Tuning a nanobody against a stress-response barrel protein

The starting design was a 117-residue nanobody set against a helical stretch and the neighbouring strands of a stress-response A/B barrel domain-containing protein from Ignatzschineriaceae. All structures and binding effects described here were computed, not measured.

Target sequence: MVKHIVLVRFKKETSQAAIRAIFEKIRALESVLPTMQSFDYGLYNGAEARYKGFDYAFYMTFNNAQERDEYLVHPEHVKVGTELRSMLDPEGSESFFAFDYDTDLL

Starting nanobody: EVQLVESGGGLVQPGRSLTLSCAASGSNSGPYIFGWYRQAPGKQRELVAAIISGATNYADSVKGRFTISRDNAKNSIYLQMNSLRPEDTALYYCARSSEYSYIFGYWGQGTQVTVSS

Backbone model:
Amino acid sequence: MVKHIVLVRFKKETSQAAIRAIFEKIRALESVLPTMQSFDYGLYNGAEARYKGFDYAFYMTFNNAQERDEYLVHPEHVKVGTELRSMLDPEGSESFFAFDYDTDLL
Amino acid sequence: EVQLVESGGGLVQPGRSLTLSCAASGSNSGPYIFGWYRQAPGKQRELVAAIISGATNYADSVKGRFTISRDNAKNSIYLQMNSLRPEDTALYYCARSSEYSYIFGYWGQGTQVTVSS
Repeated sequence: MVKHIVLVRFKKETSQAAIRAIFEKIRALESVLPTMQSFDYGLYNGAEARYKGFDYAFYMTFNNAQERDEYLVHPEHVKVGTELRSMLDPEGSESFFAFDYDTDLL
Repeated sequence: EVQLVESGGGLVQPGRSLTLSCAASGSNSGPYIFGWYRQAPGKQRELVAAIISGATNYADSVKGRFTISRDNAKNSIYLQMNSLRPEDTALYYCARSSEYSYIFGYWGQGTQVTVSS
């Protein structure tokens, strides 16, 4: 099973309503990508300030890497990802971090 | 520092084929998404095709006619366009995802495709 974890840092003035709206657009991808499972998102809630400036995360699972790759290249995902990118702190790579792992490989 | 250079555009008649090429330079050896976008006059830029590893996807308007492929040895991405139609007329852009995201962050200058009788 592949776990797809994304950490983001939004522009400082981004409203909570706008943040919820973009994450719900990502959730809505389940309607066209049935291989996308277990979608969640939330605000950082750690006991320590070790979050490297990322304020939100989202998470989903796929049965395998092929399904994750099909998600990544899907036109609707690419549209939503472009919108998400426009909302992030313009520091580029430090405002978006993707970490994927396969539970079957260890 | 990543540069993308498209080539292969031109004037073709409807029903003919054309192959676009995108030469990528810089560091391209990661799990990056590559894509082809197009923009017709007065229209929004649209994703035509995308590829990562062995997975591909296409806009509905080009499915069955266009094929994206990648040659890792040549650092090149291709778009084979068959059965071209006048509505395929557009400026075609190659794109790559940024280093830390699956979001497109690098763009070429574009190559023009014109389909006209």

Numbering runs sequentially along each chain, not by an antibody scheme. The nanobody's CDR2 loop lay over target Asp69 to Pro75, flanked by its own Ile33 in CDR1 and Leu47 in the framework. CDR3 reached target Val78, Arg85 and the strand around Phe96. Each trial mutated the best nanobody so far, called the baseline.

Trial 1, Thr56Arg in CDR2, was predicted to stabilize the complex and became the baseline. Both side chains only grazed target Val73, so the contacts did not explain the gain.

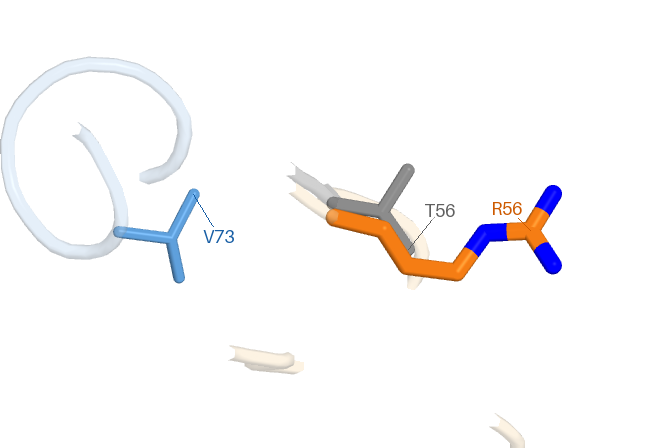
Thr56Arg beside target Val73, with the old side chain gray, the new one orange and the target blue. These views use one predicted model apiece and draw its polar contacts as dashes; the text goes by what most predictions agree on, which may be fewer bonds.

Trial 2, Tyr102Asp in CDR3, had a negative predicted effect and was dropped. The tyrosine had rested against target His4, Leu72 and Ala98 and hydrogen-bonded to target Asp100. The variant could not be placed reliably, perhaps because this baseline depended on the ring's broad contact.

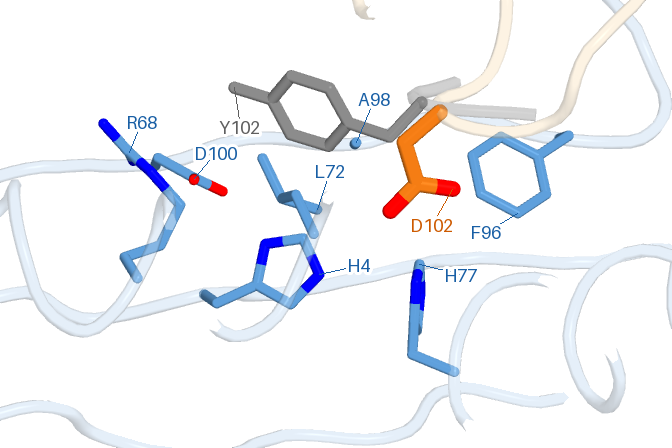
Tyr102Asp among target His4, Leu72, Ala98 and Asp100.

In trial 3, Ile103Leu in CDR3 was predicted to stabilize the complex and was kept. Leucine retained the contacts with target Arg85 and Phe96 and added Gly81. Branching farther from the backbone may have fitted it better against the helix.

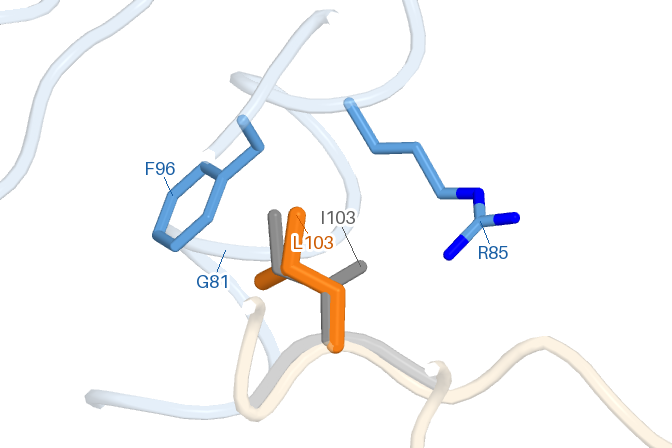
Ile103Leu with target Gly81, Arg85 and Phe96.

Trial 4 combined Arg56Met, Asn57Val, Tyr102Phe and Phe104Glu. The predicted effect was strongly negative, and the set was discarded. No dependable pose emerged. Phe102 lacked the hydroxyl for bonding to target Asp100, and Glu104 put a charge where a ring had covered target Val78, but neither could be singled out.

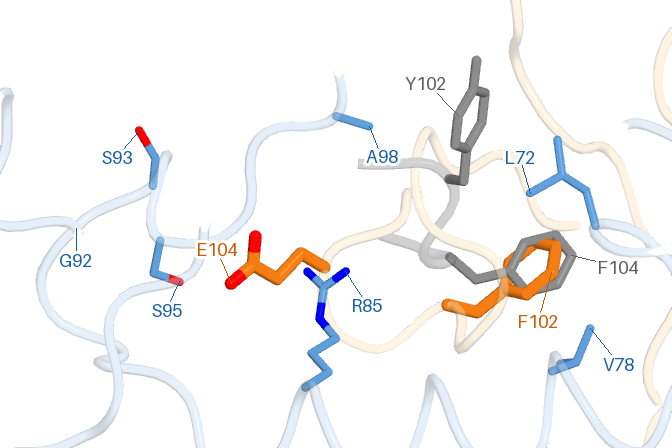
Tyr102Phe and Phe104Glu, overlaid on the baseline pose, near target Leu72, Val78 and Arg85.

Trial 5, Tyr100Phe in CDR3, was predicted to destabilize the complex, so tyrosine stayed. It had leaned on target Phe97 and made a backbone-to-backbone hydrogen bond with target Ala98, whereas phenylalanine only brushed that strand. The bond did not involve the hydroxyl, suggesting that the loop had shifted.

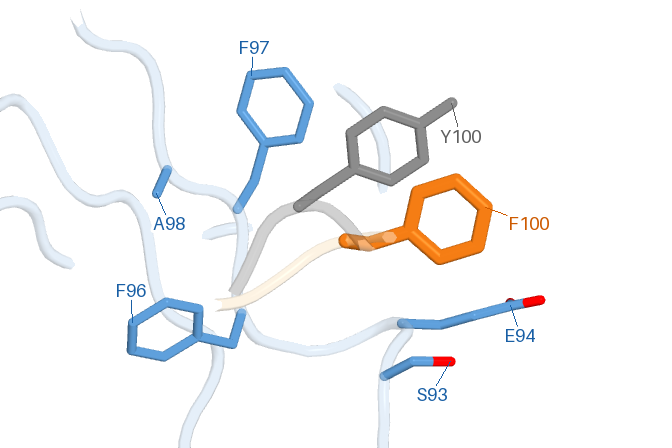
Tyr100Phe beside target Phe96, Phe97 and Ala98.

Trial 6 paired Ala50Glu with Arg56Tyr in CDR2 and was rejected for a large predicted destabilization. The variant's placement was uncertain. Ala50 had sat against target Val73, a nonpolar spot that probably suited a long, charged side chain poorly, though Tyr56 may also have contributed.

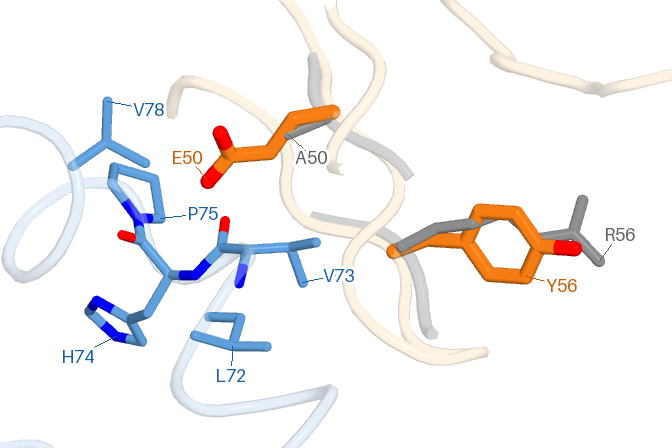
Ala50Glu and Arg56Tyr, overlaid on the baseline pose, near target Val73 and Pro75.

For trial 7, Gly105Asp in CDR3, the predicted effect was negative and the baseline stood. Glycine had hardly met target Arg85, while aspartate formed a salt bridge with it, and binder Tyr100 gained contact with target Ser93. These added contacts left the loss unexplained.

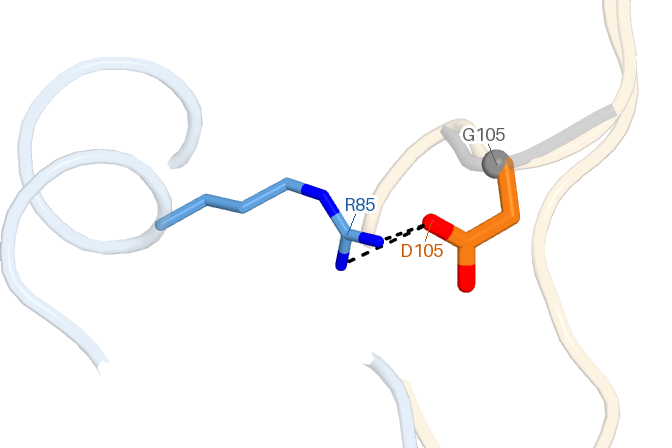
Gly105Asp next to target Arg85.

Trial 8 introduced Ile52His, Ser53Tyr, Ser101Met and Tyr102Val, which were predicted to destabilize the complex greatly and were dropped. His52 lost isoleucine's contacts with target Leu72 and Val73, Met101 left target Phe96, and Val102 replaced none of the tyrosine's packing. Binder Tyr100 also lost its backbone bond, so both CDR2 and CDR3 had loosened.

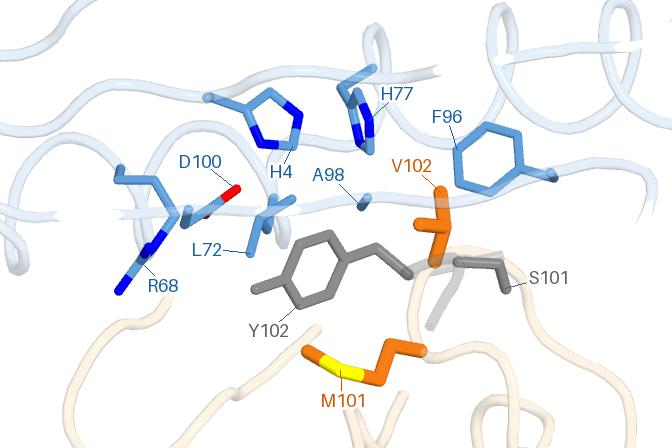
Tyr102Val and Ser101Met with target His4, Leu72, His77 and Phe96.

Trial 9, Ile52Leu with the reversion Leu103Ile, had a negative predicted effect and was not kept. Position 52 lost target Val73, position 103 lost target Phe96, and binder Tyr100 lost its hold on the strand. Both swaps preserved size and hydrophobicity, which pointed to shape as the cause.

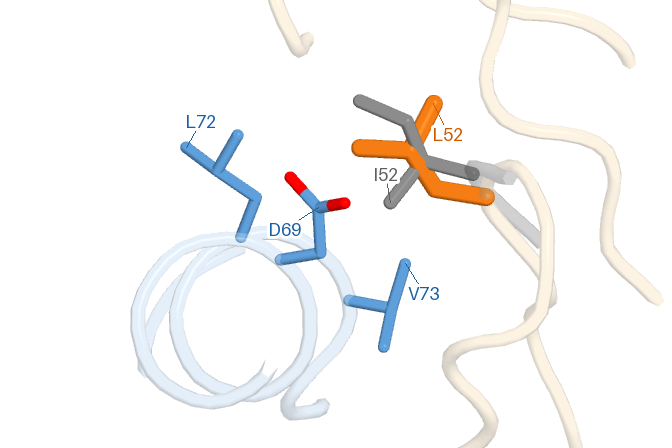
Ile52Leu with target Asp69, Leu72 and Val73.

Ile52His, Tyr100Leu, Ser101Met and Leu103His made up trial 10, whose predicted effect was strongly negative. The variant had no reliable pose and was set aside. Polar histidines replaced two aliphatic side chains that had covered target Leu72, Val73 and Phe96, a plausible cost that could not be separated from the other mutations.

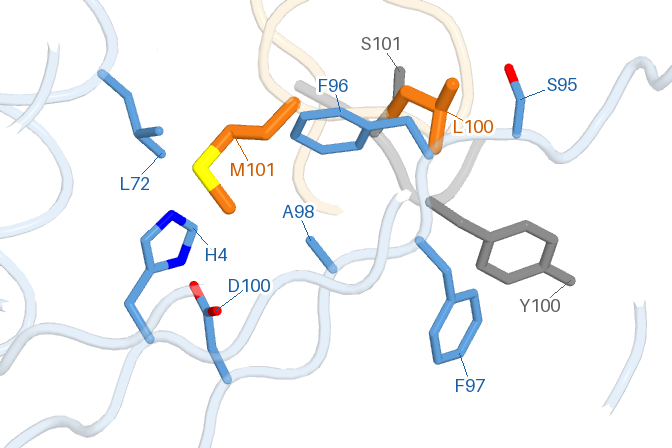
Tyr100Leu and Ser101Met, overlaid on the baseline pose, near target Phe96, Phe97 and Ala98.

Trial 11, Arg56Ile with Gly105Arg, was predicted to destabilize the complex severely and was discarded. Position 56 still only skimmed target Val73. Arg105, however, brought a positive charge close to target Arg85, and binder Phe104 lost its backbone hydrogen bond to that residue, making repulsion a likely contributor.

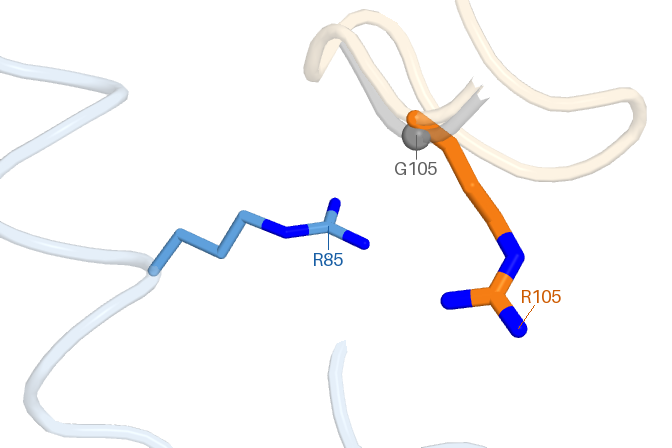
Gly105Arg next to target Arg85.

Trial 12 joined Ile33Leu to Tyr102Asp. The predicted effect was positive, and both entered the baseline. Position 33 moved from target Leu72 to Val73, which binder Ala55 now touched too. Asp102 gave up target Ala98 and Asp100, but hydrogen-bonded to target His4 and lay against Leu72 and Phe96. Unlike in trial 2, the aspartate was accompanied by Leu33 and Leu103, either of which may have helped accommodate it.

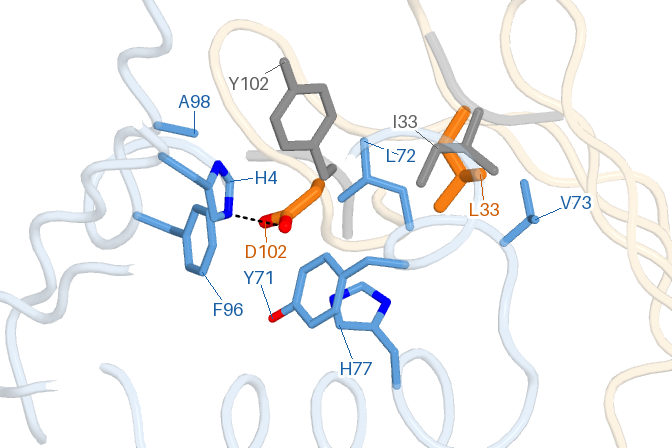
Tyr102Asp and Ile33Leu among target His4, Leu72, Val73 and Phe96.

In trial 13, Leu33Ile and Ser101Asp were predicted to destabilize the complex, leaving the baseline unchanged. Ile33 regained target Leu72, and Asp101 added a salt bridge to target Arg85. Meanwhile binder Ile52, Ala55 and Asn57 lost contact with target Leu72, Val73 and Pro75, respectively, which may have outweighed those gains.

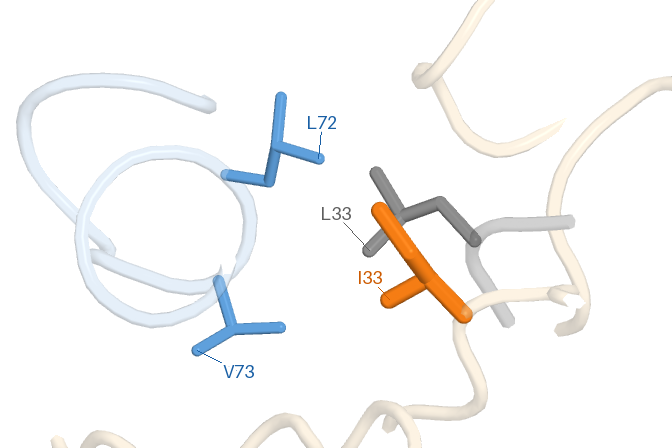
Leu33Ile beside target Leu72 and Val73.

Trial 14, Ser53Asn with Tyr100Phe, was predicted to stabilize the complex and was carried forward. In CDR2, the longer asparagine hydrogen-bonded to target Asp69, which serine had scarcely reached. This time Phe100 preserved the contact with target Phe97 and the backbone bond to Ala98. The new bond offered a possible explanation, but Ser53Asn was never tested alone.

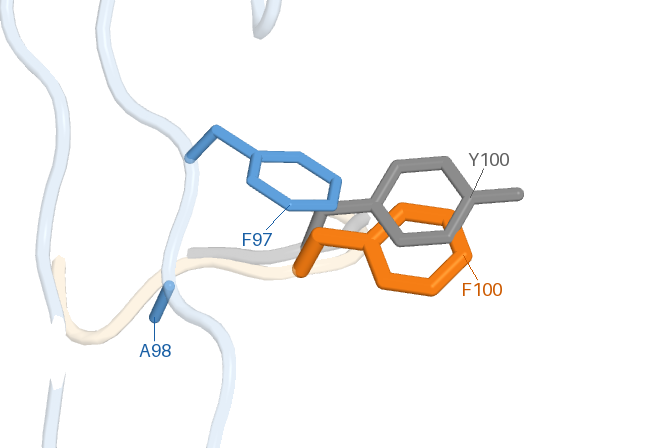
Tyr100Phe with target Phe97 and Ala98.

Trial 15, Asn28Ile in CDR1 with Ser98Gly in CDR3, had a negative predicted effect and was dropped. Neither residue at position 28 engaged the target steadily, and position 98 lost only faint contacts with target Arg85 and Ser93. The interface gave little explanation.

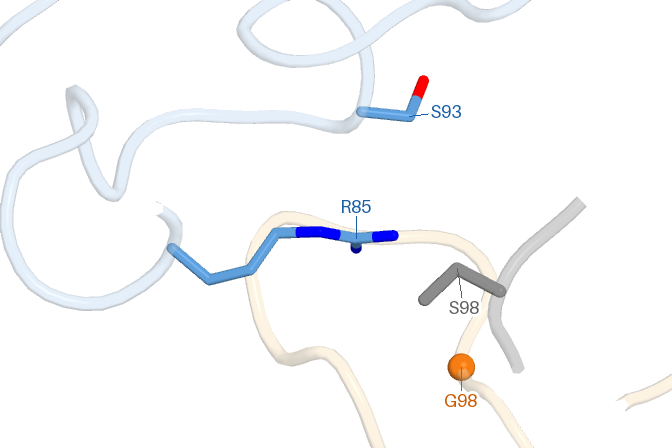
Ser98Gly near target Arg85 and Ser93.

Trial 16 combined Arg56Thr, Tyr58Ala, Ser98Gly and Gly105Asp. The predicted effect was positive, and all four were kept. Positions 56 and 58 stayed at the fringe. Asp105 formed a salt bridge with target Arg85, as in trial 7, but now also hydrogen-bonded to the backbone and side chain of target Ser93. Binder Ser101 bonded to that serine too, Asp102 switched its bond from target His4 to His77, and Leu33 lost target Val73. A flexible Gly98 may have let the loop settle into this network, although the trial did not isolate its role.

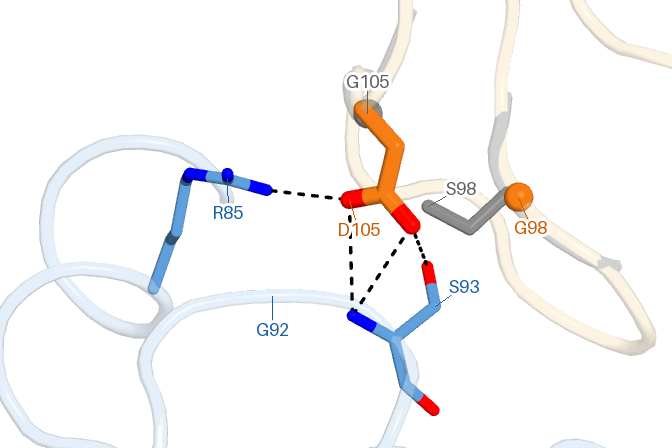
Gly105Asp and Ser98Gly with target Arg85, Gly92 and Ser93.

Trial 17, Ala50Asp, was predicted to destabilize the complex sharply and was rejected. Alanine's contact with target Val73 gave way to an uncertain pose. Together with trial 6, this suggested that the site could not accept a larger, acidic side chain.

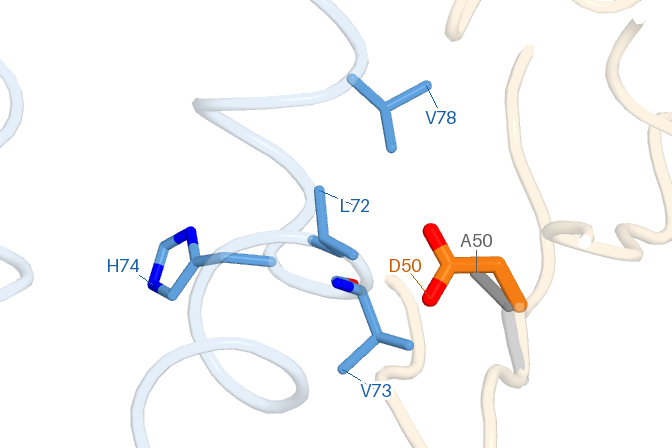
Ala50Asp, overlaid on the baseline pose, near target Leu72, Val73 and Val78.

The predicted effect of trial 18, Leu103Gln, was about neutral, and leucine stayed. Glutamine kept target Arg85, Gly92 and Phe96 but lost Gly81, while binder Asp102 lost target Leu72. Its methylene groups may have stood in for much of leucine's packing.

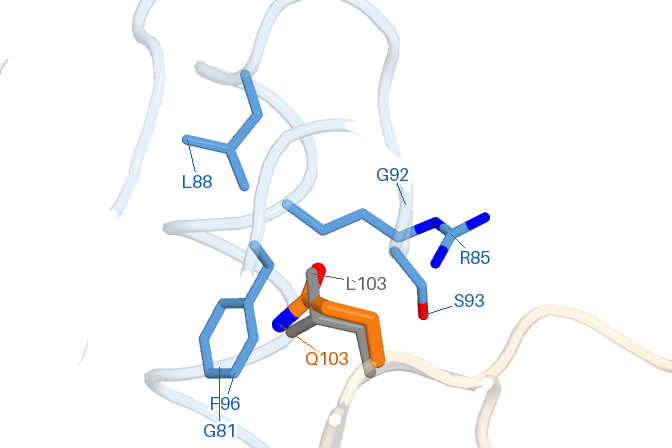
Leu103Gln among target Gly81, Arg85, Gly92 and Phe96.

Trial 19, Phe100Trp, left predicted stability essentially unchanged and was not adopted. Tryptophan kept target Phe97 and the backbone bond to Ala98, and its larger ring reached target Phe99, while binder Asp105 lost its packing against target Ser93. The extra aromatic surface brought no evident benefit.

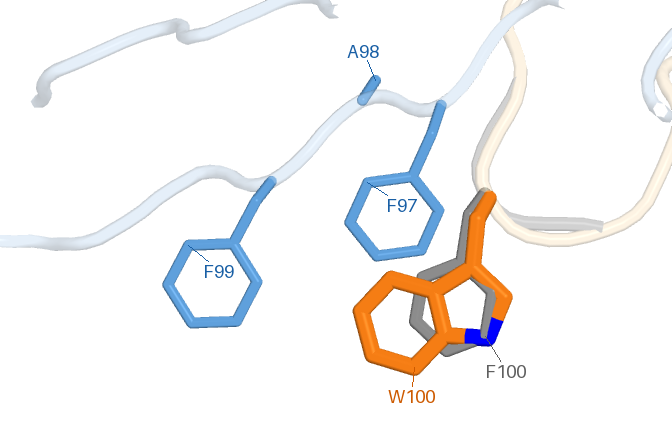
Phe100Trp beside target Phe97, Ala98 and Phe99.

The best design was the one from trial 16, predicted to form a far more stable complex than the start, with a confidently modelled interface. It carried Ile33Leu, Ser53Asn, Tyr58Ala, Ser98Gly, Tyr100Phe, Tyr102Asp, Ile103Leu and Gly105Asp, with position 56 back at threonine.

Final nanobody: EVQLVESGGGLVQPGRSLTLSCAASGSNSGPYLFGWYRQAPGKQRELVAAIINGATNAADSVKGRFTISRDNAKNSIYLQMNSLRPEDTALYYCARSGEFSDLFDYWGQGTQVTVSS

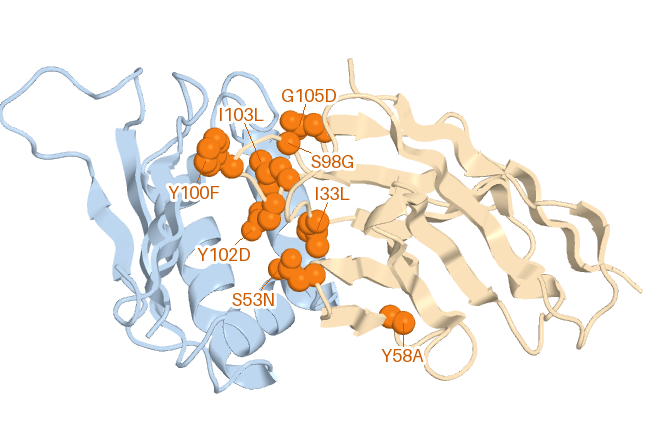
The final complex, with the target pale blue, the nanobody pale orange and side chains that differ from the start as orange spheres.

On the target's helical face, the predictions favored close, mostly nonpolar packing: a small Ala50 and a branched Ile52 around target Val73, with Leu47 and Phe104 covering target Val78. At the edges, binder Asn53 hydrogen-bonded to target Asp69, and Asn57 lay against target Pro75.

In CDR3, they favored an aromatic residue at 100 that rested on target Phe97 while its backbone bonded to target Ala98. Leucine at 103 suited target Arg85 and Phe96, with glutamine doing about as well. Binder Asp102 bonded to a target histidine, and Ser101 and Asp105 formed a polar network around target Ser93 and Arg85. Both aspartates were unfavorable when introduced alone and were kept only alongside other mutations.

The predictions argued against acidic residues at binder position 50, and against combinations that put a positive charge near target Arg85, stripped packing from target Leu72 and Val73, or broke the backbone bond to target Ala98. A salt bridge to target Arg85 was not enough by itself, and was favored only when hydrogen bonds to target Ser93 came with it.